The target is a DUF504 domain-containing protein from Bacteroidota.

Target sequence: MTNATNVKPAPIEKENISGLKFPDIDVLRSKDDVKARFLDLERALKLGNLEHNKIKIVFEDSEGLKQVDTTVWGVTDKRVILKQGVVIPIHRIHEVGV

Starting nanobody, numbered sequentially along the chain: QVQLQESGGGLVQAGGSLRLSCAASGSTSSIVIEGWYRQAPGKEREFVATIRILGRTNYADSVKGRFTISRDNAKNTVYLQMNSLKPEDTAVYYCAVGLSRSFPGPDAFDYWGQGTQVTVSS

Predicted complex (target, then binder):
């Protein structure tokens, strides 16, 4: 088995997310992708509530791609709420690992 | 800068299979999505399949169950395995990549390959 470029999204612990800066521009460019992201977050929320599983989220702050591996606690219209109340703005999320 | 090179196209009988490859080179560390689109003569380019960093795939309804997108990260290469091919699959197939730092636009993709012809005869 060969490894991918393991440093592409920088791993980050959820405790370090609150200090990040997020531009206002959505990282996704199409309405279909935005809709799919929302549906993935709803699925991640169900997995977190039913199975308490960690899931991966790839997102982008002002410095670049980051990846967090934690439980989704809630989803609002603008933010995903992670375990311990840490938030990521939904418009900065590239991919949810469901 | 990302360069894309498609290969694997050709002429095949209906019901047959082909495997397309798209090798990426250059500054590939910012790629967040990779995909295949196709364009038949006189038609608009249409979505075929995508794959994202975490392996999430998405397929056009017309190819679900017949086509499989995959990625070999060590080779920076994305594949499209096409089975049970039909004459309506005849098109030029393009691979494409989207980057994390790209500006807004109508497409999710910043770089496109030159295309490879797939012709499915009945």
């Amino acid at each position: 088995m060969t490894n991918a470029t393991n440093v592409k999204p920088a791993p980050i612990e959820k405790e370090n997310i609150s200090g990040l800066k997020f531009p206002d521009i959505d990282v996704l460019r199409s309405k279909d992708d935005v809709k799919a992201r929302f549906l993935d977050l709803e699925r991640a929320l169900k997995l977190g509530n039913l199975e308490h599983n960690k899931i991966k989220i790839v997102f982008e702050d002002s410095e670049g791609l980051k990846q967090v591996d934690t439980t989704v606690w809630g989803v609002t219209d603008k933010r995903v709420i992670l375990k311990q109340g840490v938030v990521i703005p939904i418009h900065r999320i590239h991919e949810v690992g469901v | 800068q990302v360069q894309l090179q498609e290969s694997g196209g050709g002429l095949v009988q209906a019901g047959g299979s082909l495997r397309l490859s798209c090798a990426a080179s250059g500054s590939t560390s910012s790629i967040v999505i990779e995909g295949w689109y196709r364009q038949a003569p006189g038609k608009e380019r249409e979505f075929v399949a995508t794959i994202r960093i975490l392996g999430r795939t998405n397929y056009a309804d017309s190819v679900k169950g017949r086509f499989t997108i995959s990625r070999d990260n060590a080779k920076n290469t994305v594949y499209l395995q096409m089975n049970s091919l039909k004459p309506e699959d005849t098109a030029v197939y393009y691979c494409a990549v989207g980057l994390s730092r790209s500006f807004p636009g109508p497409d999710a993709f910043d770089y496109w390959g030159q295309g490879t012809q797939v012709t499915v005869s009945s």

All structures and binding changes here are a computational model's predictions, not measurements.

The first mutant, I53V in CDR2, ranked about the same as the starting nanobody, which remained the current lead. Ile53 had packed against the target's Pro9 and Val58, with a backbone hydrogen bond to its Glu95. Valine, one carbon shorter, gave up only the Val58 contact, apparently at little cost.

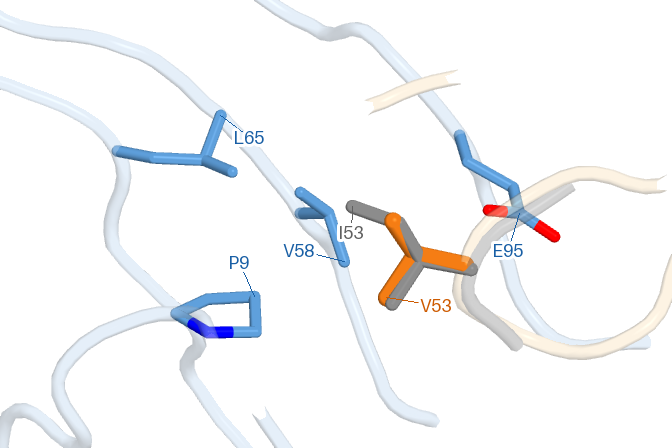
I53V beside the target's Pro9, Val58, Leu65 and Glu95, with the old side chain in gray, the new one in orange and target residues in blue. The close-ups each come from a single predicted structure, whose polar contacts are dashed; some don't hold up in repeat predictions, and the text doesn't count them.

P104Y, in CDR3, also left the ranking essentially unchanged and was not kept. Pro104 had only grazed the target's Ile25 and Arg29, and the tyrosine found no stable partner. Elsewhere, the binder's Ser29 picked up packing against target Asn6, with no evident benefit.

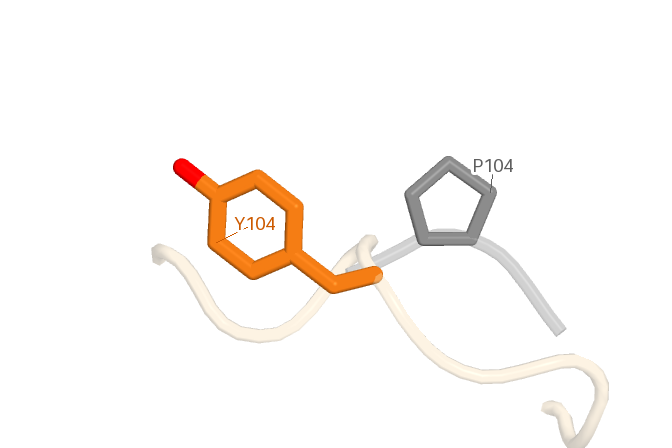
P104Y, with the old binder laid onto the new pose and no target residue near enough to draw.

Combining I31Q, R52H, S102W and A108N gave a mutant that ranked far worse. The model could not place it on the target with confidence, so its contacts are unknown. In the current lead, Arg52 formed a salt bridge with target Asp33 and packed on Glu95, Ser102 and the backbone of Ala108 hydrogen-bonded to target Arg29, and Ile31 brushed target Lys8. Histidine, shorter than arginine and mostly uncharged, would struggle to keep that salt bridge, but any of the substitutions could have contributed.

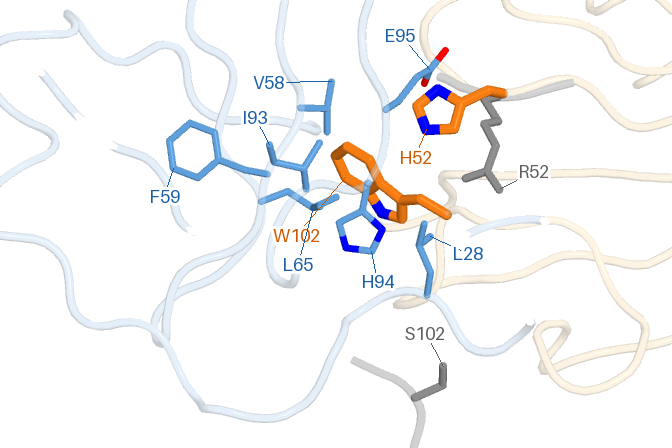
R52H and S102W, with the mutant laid onto the earlier design's pose near target Leu28, Val58, His94 and Glu95.

A108Q was predicted to stabilize the complex, and this mutant became the current lead. Ala108, in CDR3, had used only its backbone, in a hydrogen bond to target Arg29. Glutamine instead hydrogen-bonded to Asp33 on a target helix. Its amide sits at the end of a flexible side chain and is a good donor for a carboxylate, which probably explains the gain.

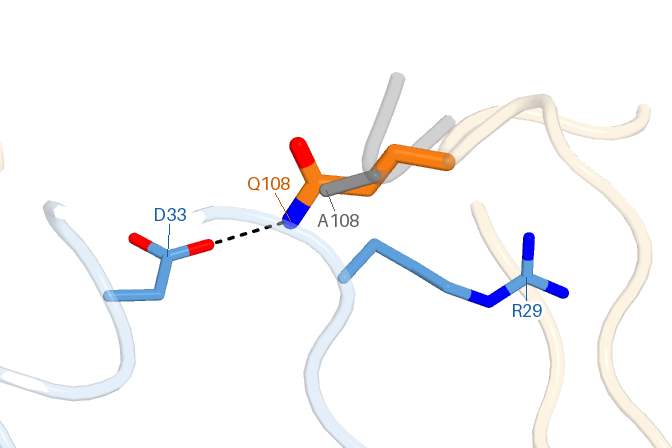
A108Q with the target's Arg29 and Asp33.

With Q108L at the same position, the design ranked worse. Leucine is similar in size to glutamine but has no polar group, and it lost the bond to target Asp33 without finding another lasting contact. This suggested that polar chemistry mattered more here than bulk, and Gln108 stayed.

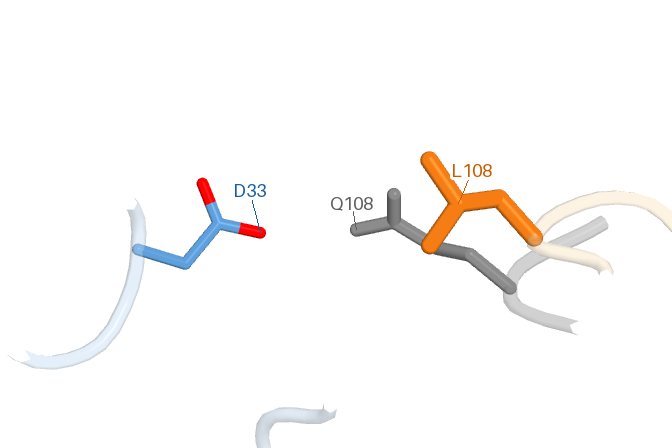
Q108L next to the target's Asp33.

The mutant carrying E34M, S100T, P104R and Q108G was predicted to destabilize the complex. Methionine gave up the salt bridge from the binder's Glu34 to target Lys8, and glycine removed the bond from Gln108 to target Asp33. Thr100 added target Glu60 to the Leu65 packing that serine had made, while Arg104 traded a faint touch on target Ile25 for one on Arg29. The binder's Asn76 and Phe103 also settled against target Asn6 and Arg29, respectively. The lost polar interactions plausibly outweighed this extra packing.

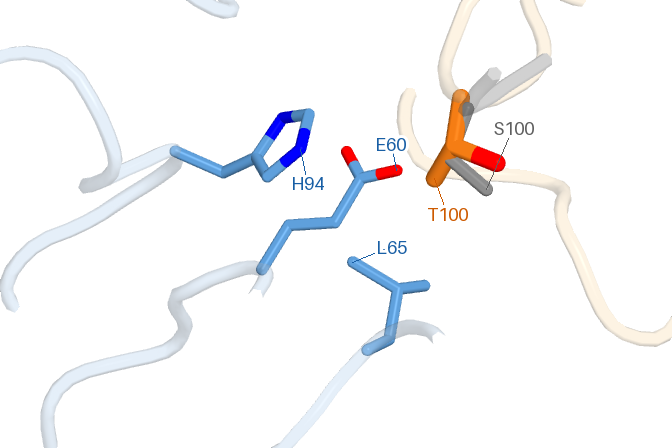
S100T among the target's Glu60, Leu65 and His94.

L54V, in CDR2, ranked far worse than the current lead. Leu54 had lain across the target's strands, packing on Lys56, Val58 and Glu95. Valine kept the Lys56 and Glu95 contacts, including a backbone hydrogen bond to Glu95, but no longer reached Val58. Such a large penalty for one carbon suggested a close hydrophobic fit that depended on leucine's length and shape.

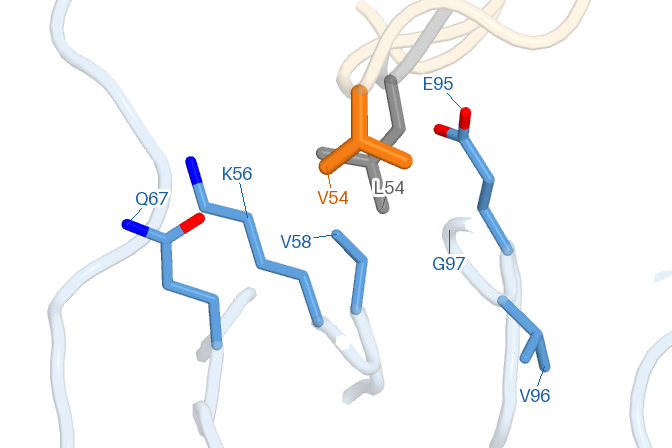
L54V against the target's Lys56, Val58, Gln67 and Glu95 to Gly97.

Together, T28V, S29G, N58K and S100A ranked better, and all were carried forward in a new current lead. In CDR1, Thr28 had only skimmed target Lys8, and Ser29 had skimmed Lys8 and Leu65. Now Val28 packed on Ala4, Thr5 and Asn6 of the target's N-terminal loop and paired its backbone with that of Thr5, while Gly29 made backbone-to-backbone hydrogen bonds with Thr5 and Val7. The neighboring Ser30 gained a hydrogen bond to the target's Val7 backbone and packing on its Leu65.

In CDR2, where Asn58 had lacked a partner, Lys58 formed a salt bridge with target Asp33. In CDR3, Ala100 packed on target Leu65 as serine had. The closer CDR1 pairing and the added charge pair were both plausible sources of the gain, but no substitution was tested alone.

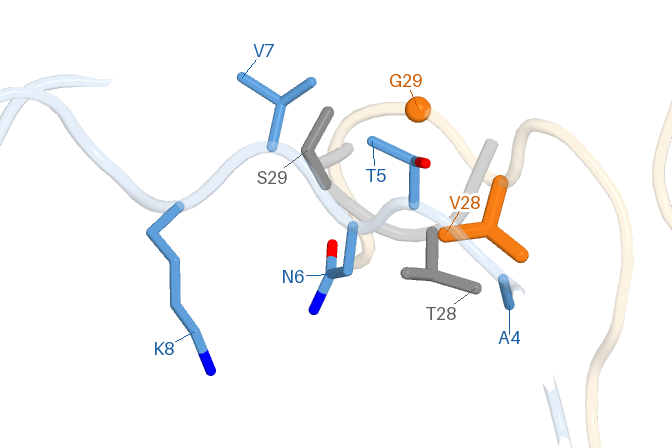
T28V and S29G along the target's Ala4 to Lys8.

L54S was predicted to destabilize the complex severely, and the model found no reliable binding arrangement for it. In the current lead, Leu54 covered the target's Lys56, Val58, Glu95 and Gly97. A small, polar serine could hardly fill that space, which agreed with the valine result in pointing to this leucine as an anchor.

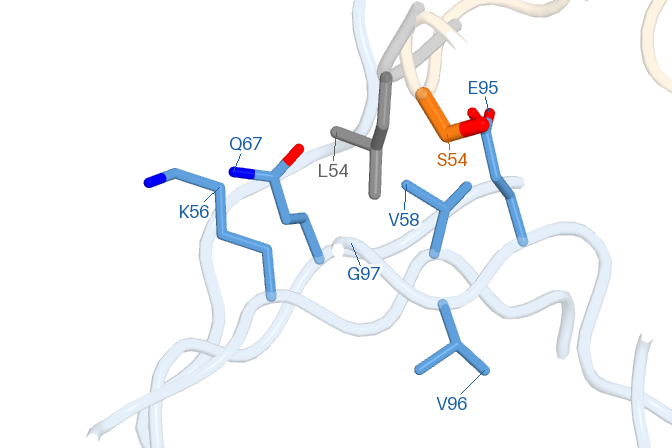
L54S, with the mutant laid onto the earlier design's pose beside target Lys56, Val58, Gln67 and Glu95 to Gly97.

R52F, also in CDR2, ranked far worse. Arginine's salt bridge to target Asp33 and its packing on Glu95 dwindled to glancing contacts. An uncharged aromatic ring offers little to acidic neighbors, so the position seemed to need a long, positively charged side chain. That reading also fit the earlier mutant containing His52.

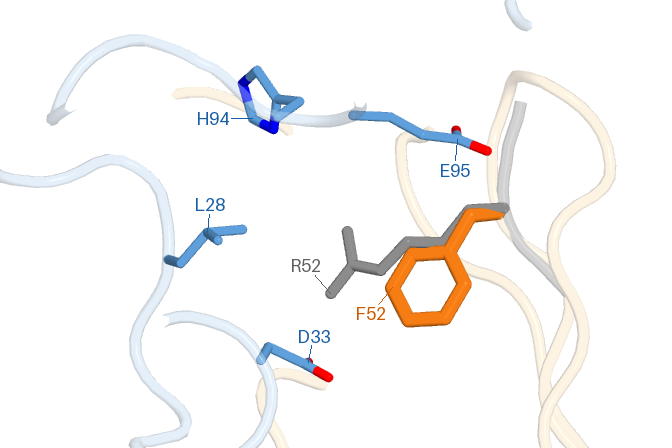
R52F near the target's Leu28, Asp33, His94 and Glu95.

For S30K, I31L, L54G and G55N together, the prediction was strong destabilization. The nanobody adopted a different pose, in which Lys30 formed a salt bridge with target Glu60 in place of serine's contacts with Val7 and Leu65. Position 31 lost its packing and backbone bond to target Asn6 and only brushed Asn3. Positions 54 and 55 both lost their backbone bonds to target Glu95 and ended up loosely near Val7 and its surroundings. Removing the Leu54 side chain was a likely cause, given the single substitutions there, though the others may have added to it.

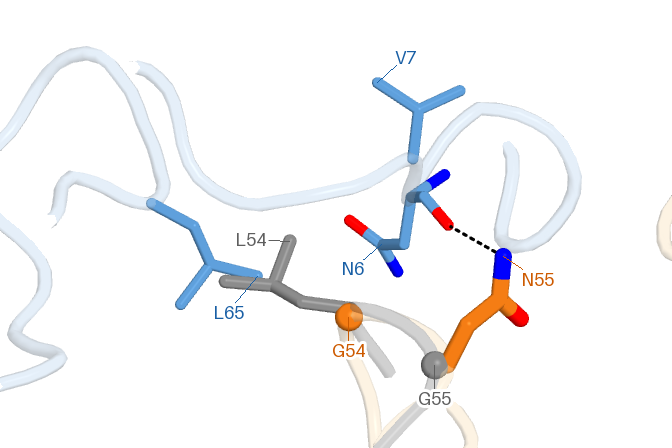
L54G and G55N, with the old binder laid onto the new pose near target Asn6, Val7 and Leu65.

I53W ranked worse than the current lead. Tryptophan kept the packing on target Pro9 and the backbone bond to Glu95, but exchanged Val58 for Lys8. Since valine had also let go of Val58 without a penalty, that loss alone was a poor explanation. More likely, the large ring was awkward in a site suited to a compact aliphatic side chain.

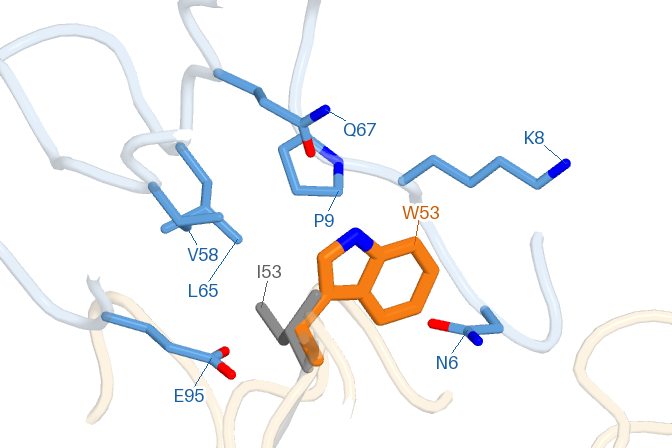
I53W among the target's Lys8, Pro9, Val58, Leu65 and Glu95.

A mutant with S30V, S102R, P104G and G105S ranked worse too. Val30 packed on target Val7 and Leu65 but had no hydroxyl to bond to the Val7 backbone, and Gly104 lost proline's packing on target Ile25. Position 102 had no persistent contact before or after, and Ser105 preserved glycine's backbone bond to target Arg29. The lost contacts may have mattered, as may the altered flexibility that comes from moving glycine and removing proline in a loop.

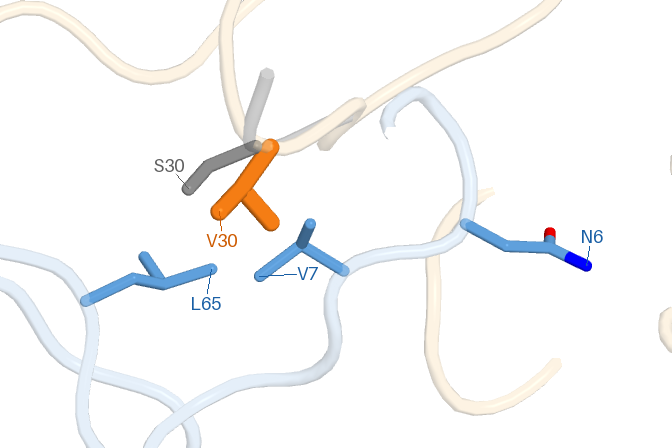
S30V beside the target's Asn6, Val7 and Leu65.

I31V, R56K, R101S and G105D together made little difference to predicted stability, and the current lead was retained. The binder's Lys56 reproduced arginine's salt bridge to target Asp40 and its backbone bond to Glu95, suggesting that either basic residue could serve. Val31 still packed on target Asn6, though without the backbone bond, and Ser101 hydrogen-bonded to target Glu60, as the backbone of Arg101 had. Asp105 lost the backbone bond to target Arg29, and Ser30 lost its bond to target Val7. Those bonds were either dispensable or offset by other changes.

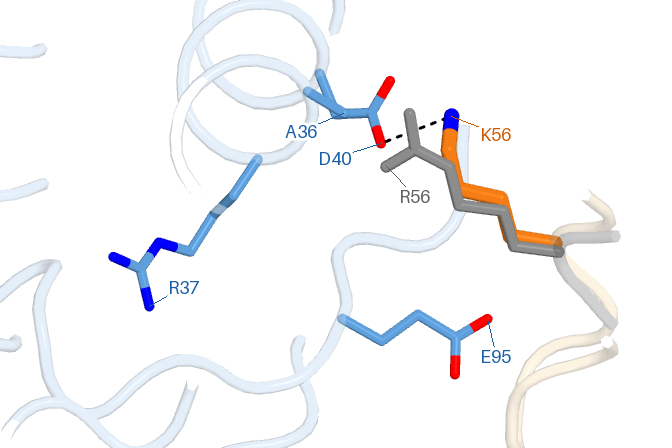
R56K with the target's Ala36, Arg37, Asp40 and Glu95.

P106D ranked level with the current lead and was not adopted. Like proline, aspartate made only slight contact with target Arg29, so placing an opposite charge nearby did not produce a salt bridge. The backbone bond from the binder's Arg101 to target Glu60 disappeared with no apparent cost.

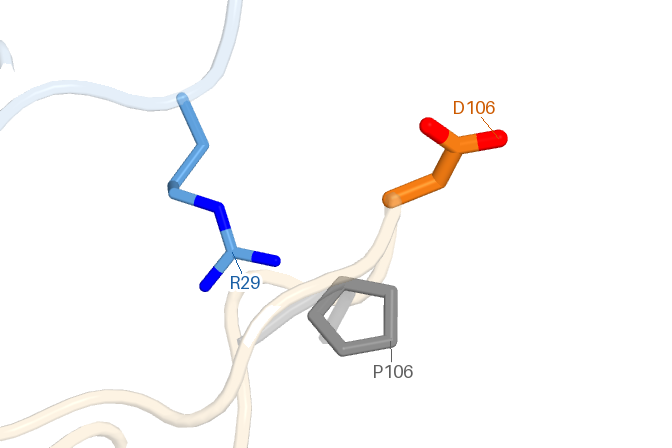
P106D near the target's Arg29.

The combination of V28L, G29N, I31R and I53W was predicted to destabilize the complex greatly. The pose shifted and CDR1 largely came away from the target's N-terminal loop. Leu28 and Asn29 lost their backbone pairing and only grazed target Asn6, Arg31 had no firm contact, and Ser30 no longer bonded to target Val7. In CDR3, Gly105 lost its bond to target Arg29. Trp53 added target Leu65 and His94 to isoleucine's contacts, but it had already been unfavorable alone, and the disruption of CDR1 probably deepened the penalty.

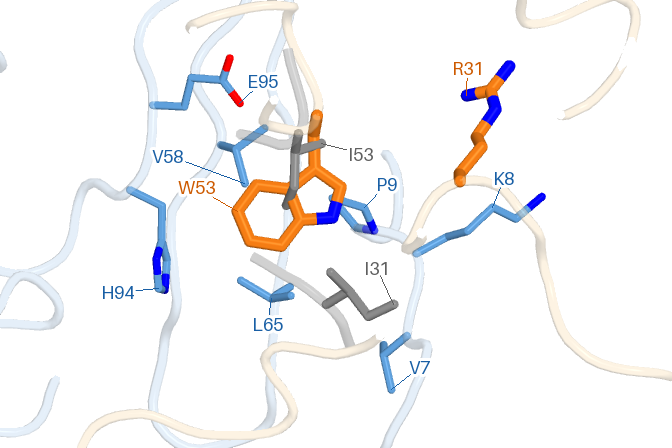
I53W and I31R near the target's Val7 to Pro9, Val58, Leu65, His94 and Glu95.

G29D was predicted neither to stabilize nor to destabilize the complex appreciably, so Gly29 stayed. Aspartate packed on target Lys8 in place of glycine's backbone bonds to Thr5 and Val7, and the binder's Ser30 lost its contacts with target Val7 and Leu65. The contacts did not explain why this cost so little, but the result showed that the ranking did not hinge on glycine here.

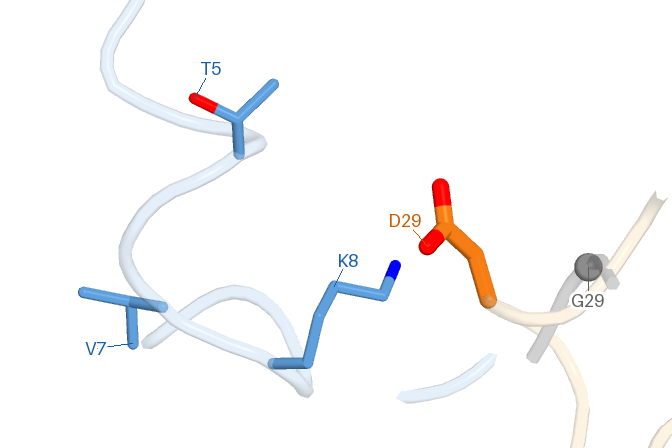
G29D alongside the target's Thr5, Val7 and Lys8.

S30G, I53V, L54F and R56K in combination ranked far worse. Phe54 kept leucine's contacts and spread onto target Ile57 and Val96, while Val53 kept those of isoleucine. However, Gly30 retained only a slight touch on target Val7 and Leu65, and the binder's Gly55 and Lys56 lost their backbone bonds to target Glu95, although the salt bridge to Asp40 survived. Because I53V and R56K had each been tolerated in other mutants, suspicion fell on S30G and L54F. The bulky ring may have pushed the CDR2 backbone out of position even as it touched more of the target.

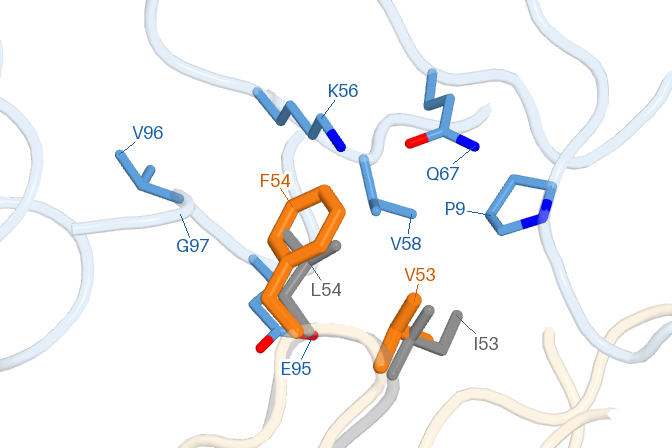
L54F and I53V against the target's Pro9, Lys56, Val58, Gln67 and Glu95 to Gly97.

The best design overall carried T28V, S29G, N58K, S100A and A108Q. It ranked far better than the starting nanobody, and its predicted interface was moderately confident.

Final sequence: QVQLQESGGGLVQAGGSLRLSCAASGSVGSIVIEGWYRQAPGKEREFVATIRILGRTKYADSVKGRFTISRDNAKNTVYLQMNSLKPEDTAVYYCAVGLARSFPGPDQFDYWGQGTQVTVSS

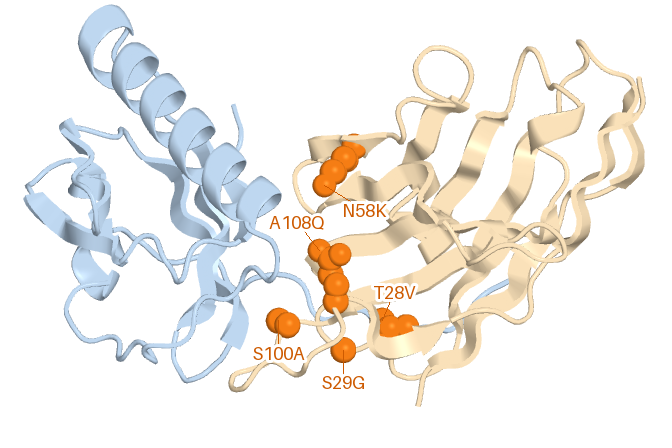
The whole final complex, with the target in pale blue, the binder in pale orange and side chains that differ from the start as orange spheres.

Against this target, the predictions favored above all a well-fitted CDR2. Leucine was preferred at binder position 54, over the target's Lys56, Val58, Glu95 and Gly97, and every mutant that replaced it ranked far worse. Position 53 suited a compact aliphatic residue, isoleucine or valine, against target Pro9. The backbone of binder residues 53 to 56 hydrogen-bonded to target Glu95, while basic side chains met the acidic helix: Arg52 and Lys58 at target Asp33, and arginine or lysine at position 56 at target Asp40.

In CDR1, the favored arrangement laid Val28, Gly29, Ser30 and Ile31 along the target's Ala4 to Val7, although aspartate was tolerated at 29. The binder's Val32 and Ala100 supplied small nonpolar contacts on target Leu65. Glutamine ranked better than alanine or leucine at position 108, but its bond to target Asp33 was not among the final model's contacts, so its role there is uncertain. Single substitutions at the peripheral positions 104 and 106 changed little.

The predictions argued against shrinking Leu54, removing the charge of Arg52, putting tryptophan at 53, or enlarging several CDR1 side chains at once. Extra contacts from a bulkier residue were no guarantee of better predicted binding; close fit and matched charges were the safer guides.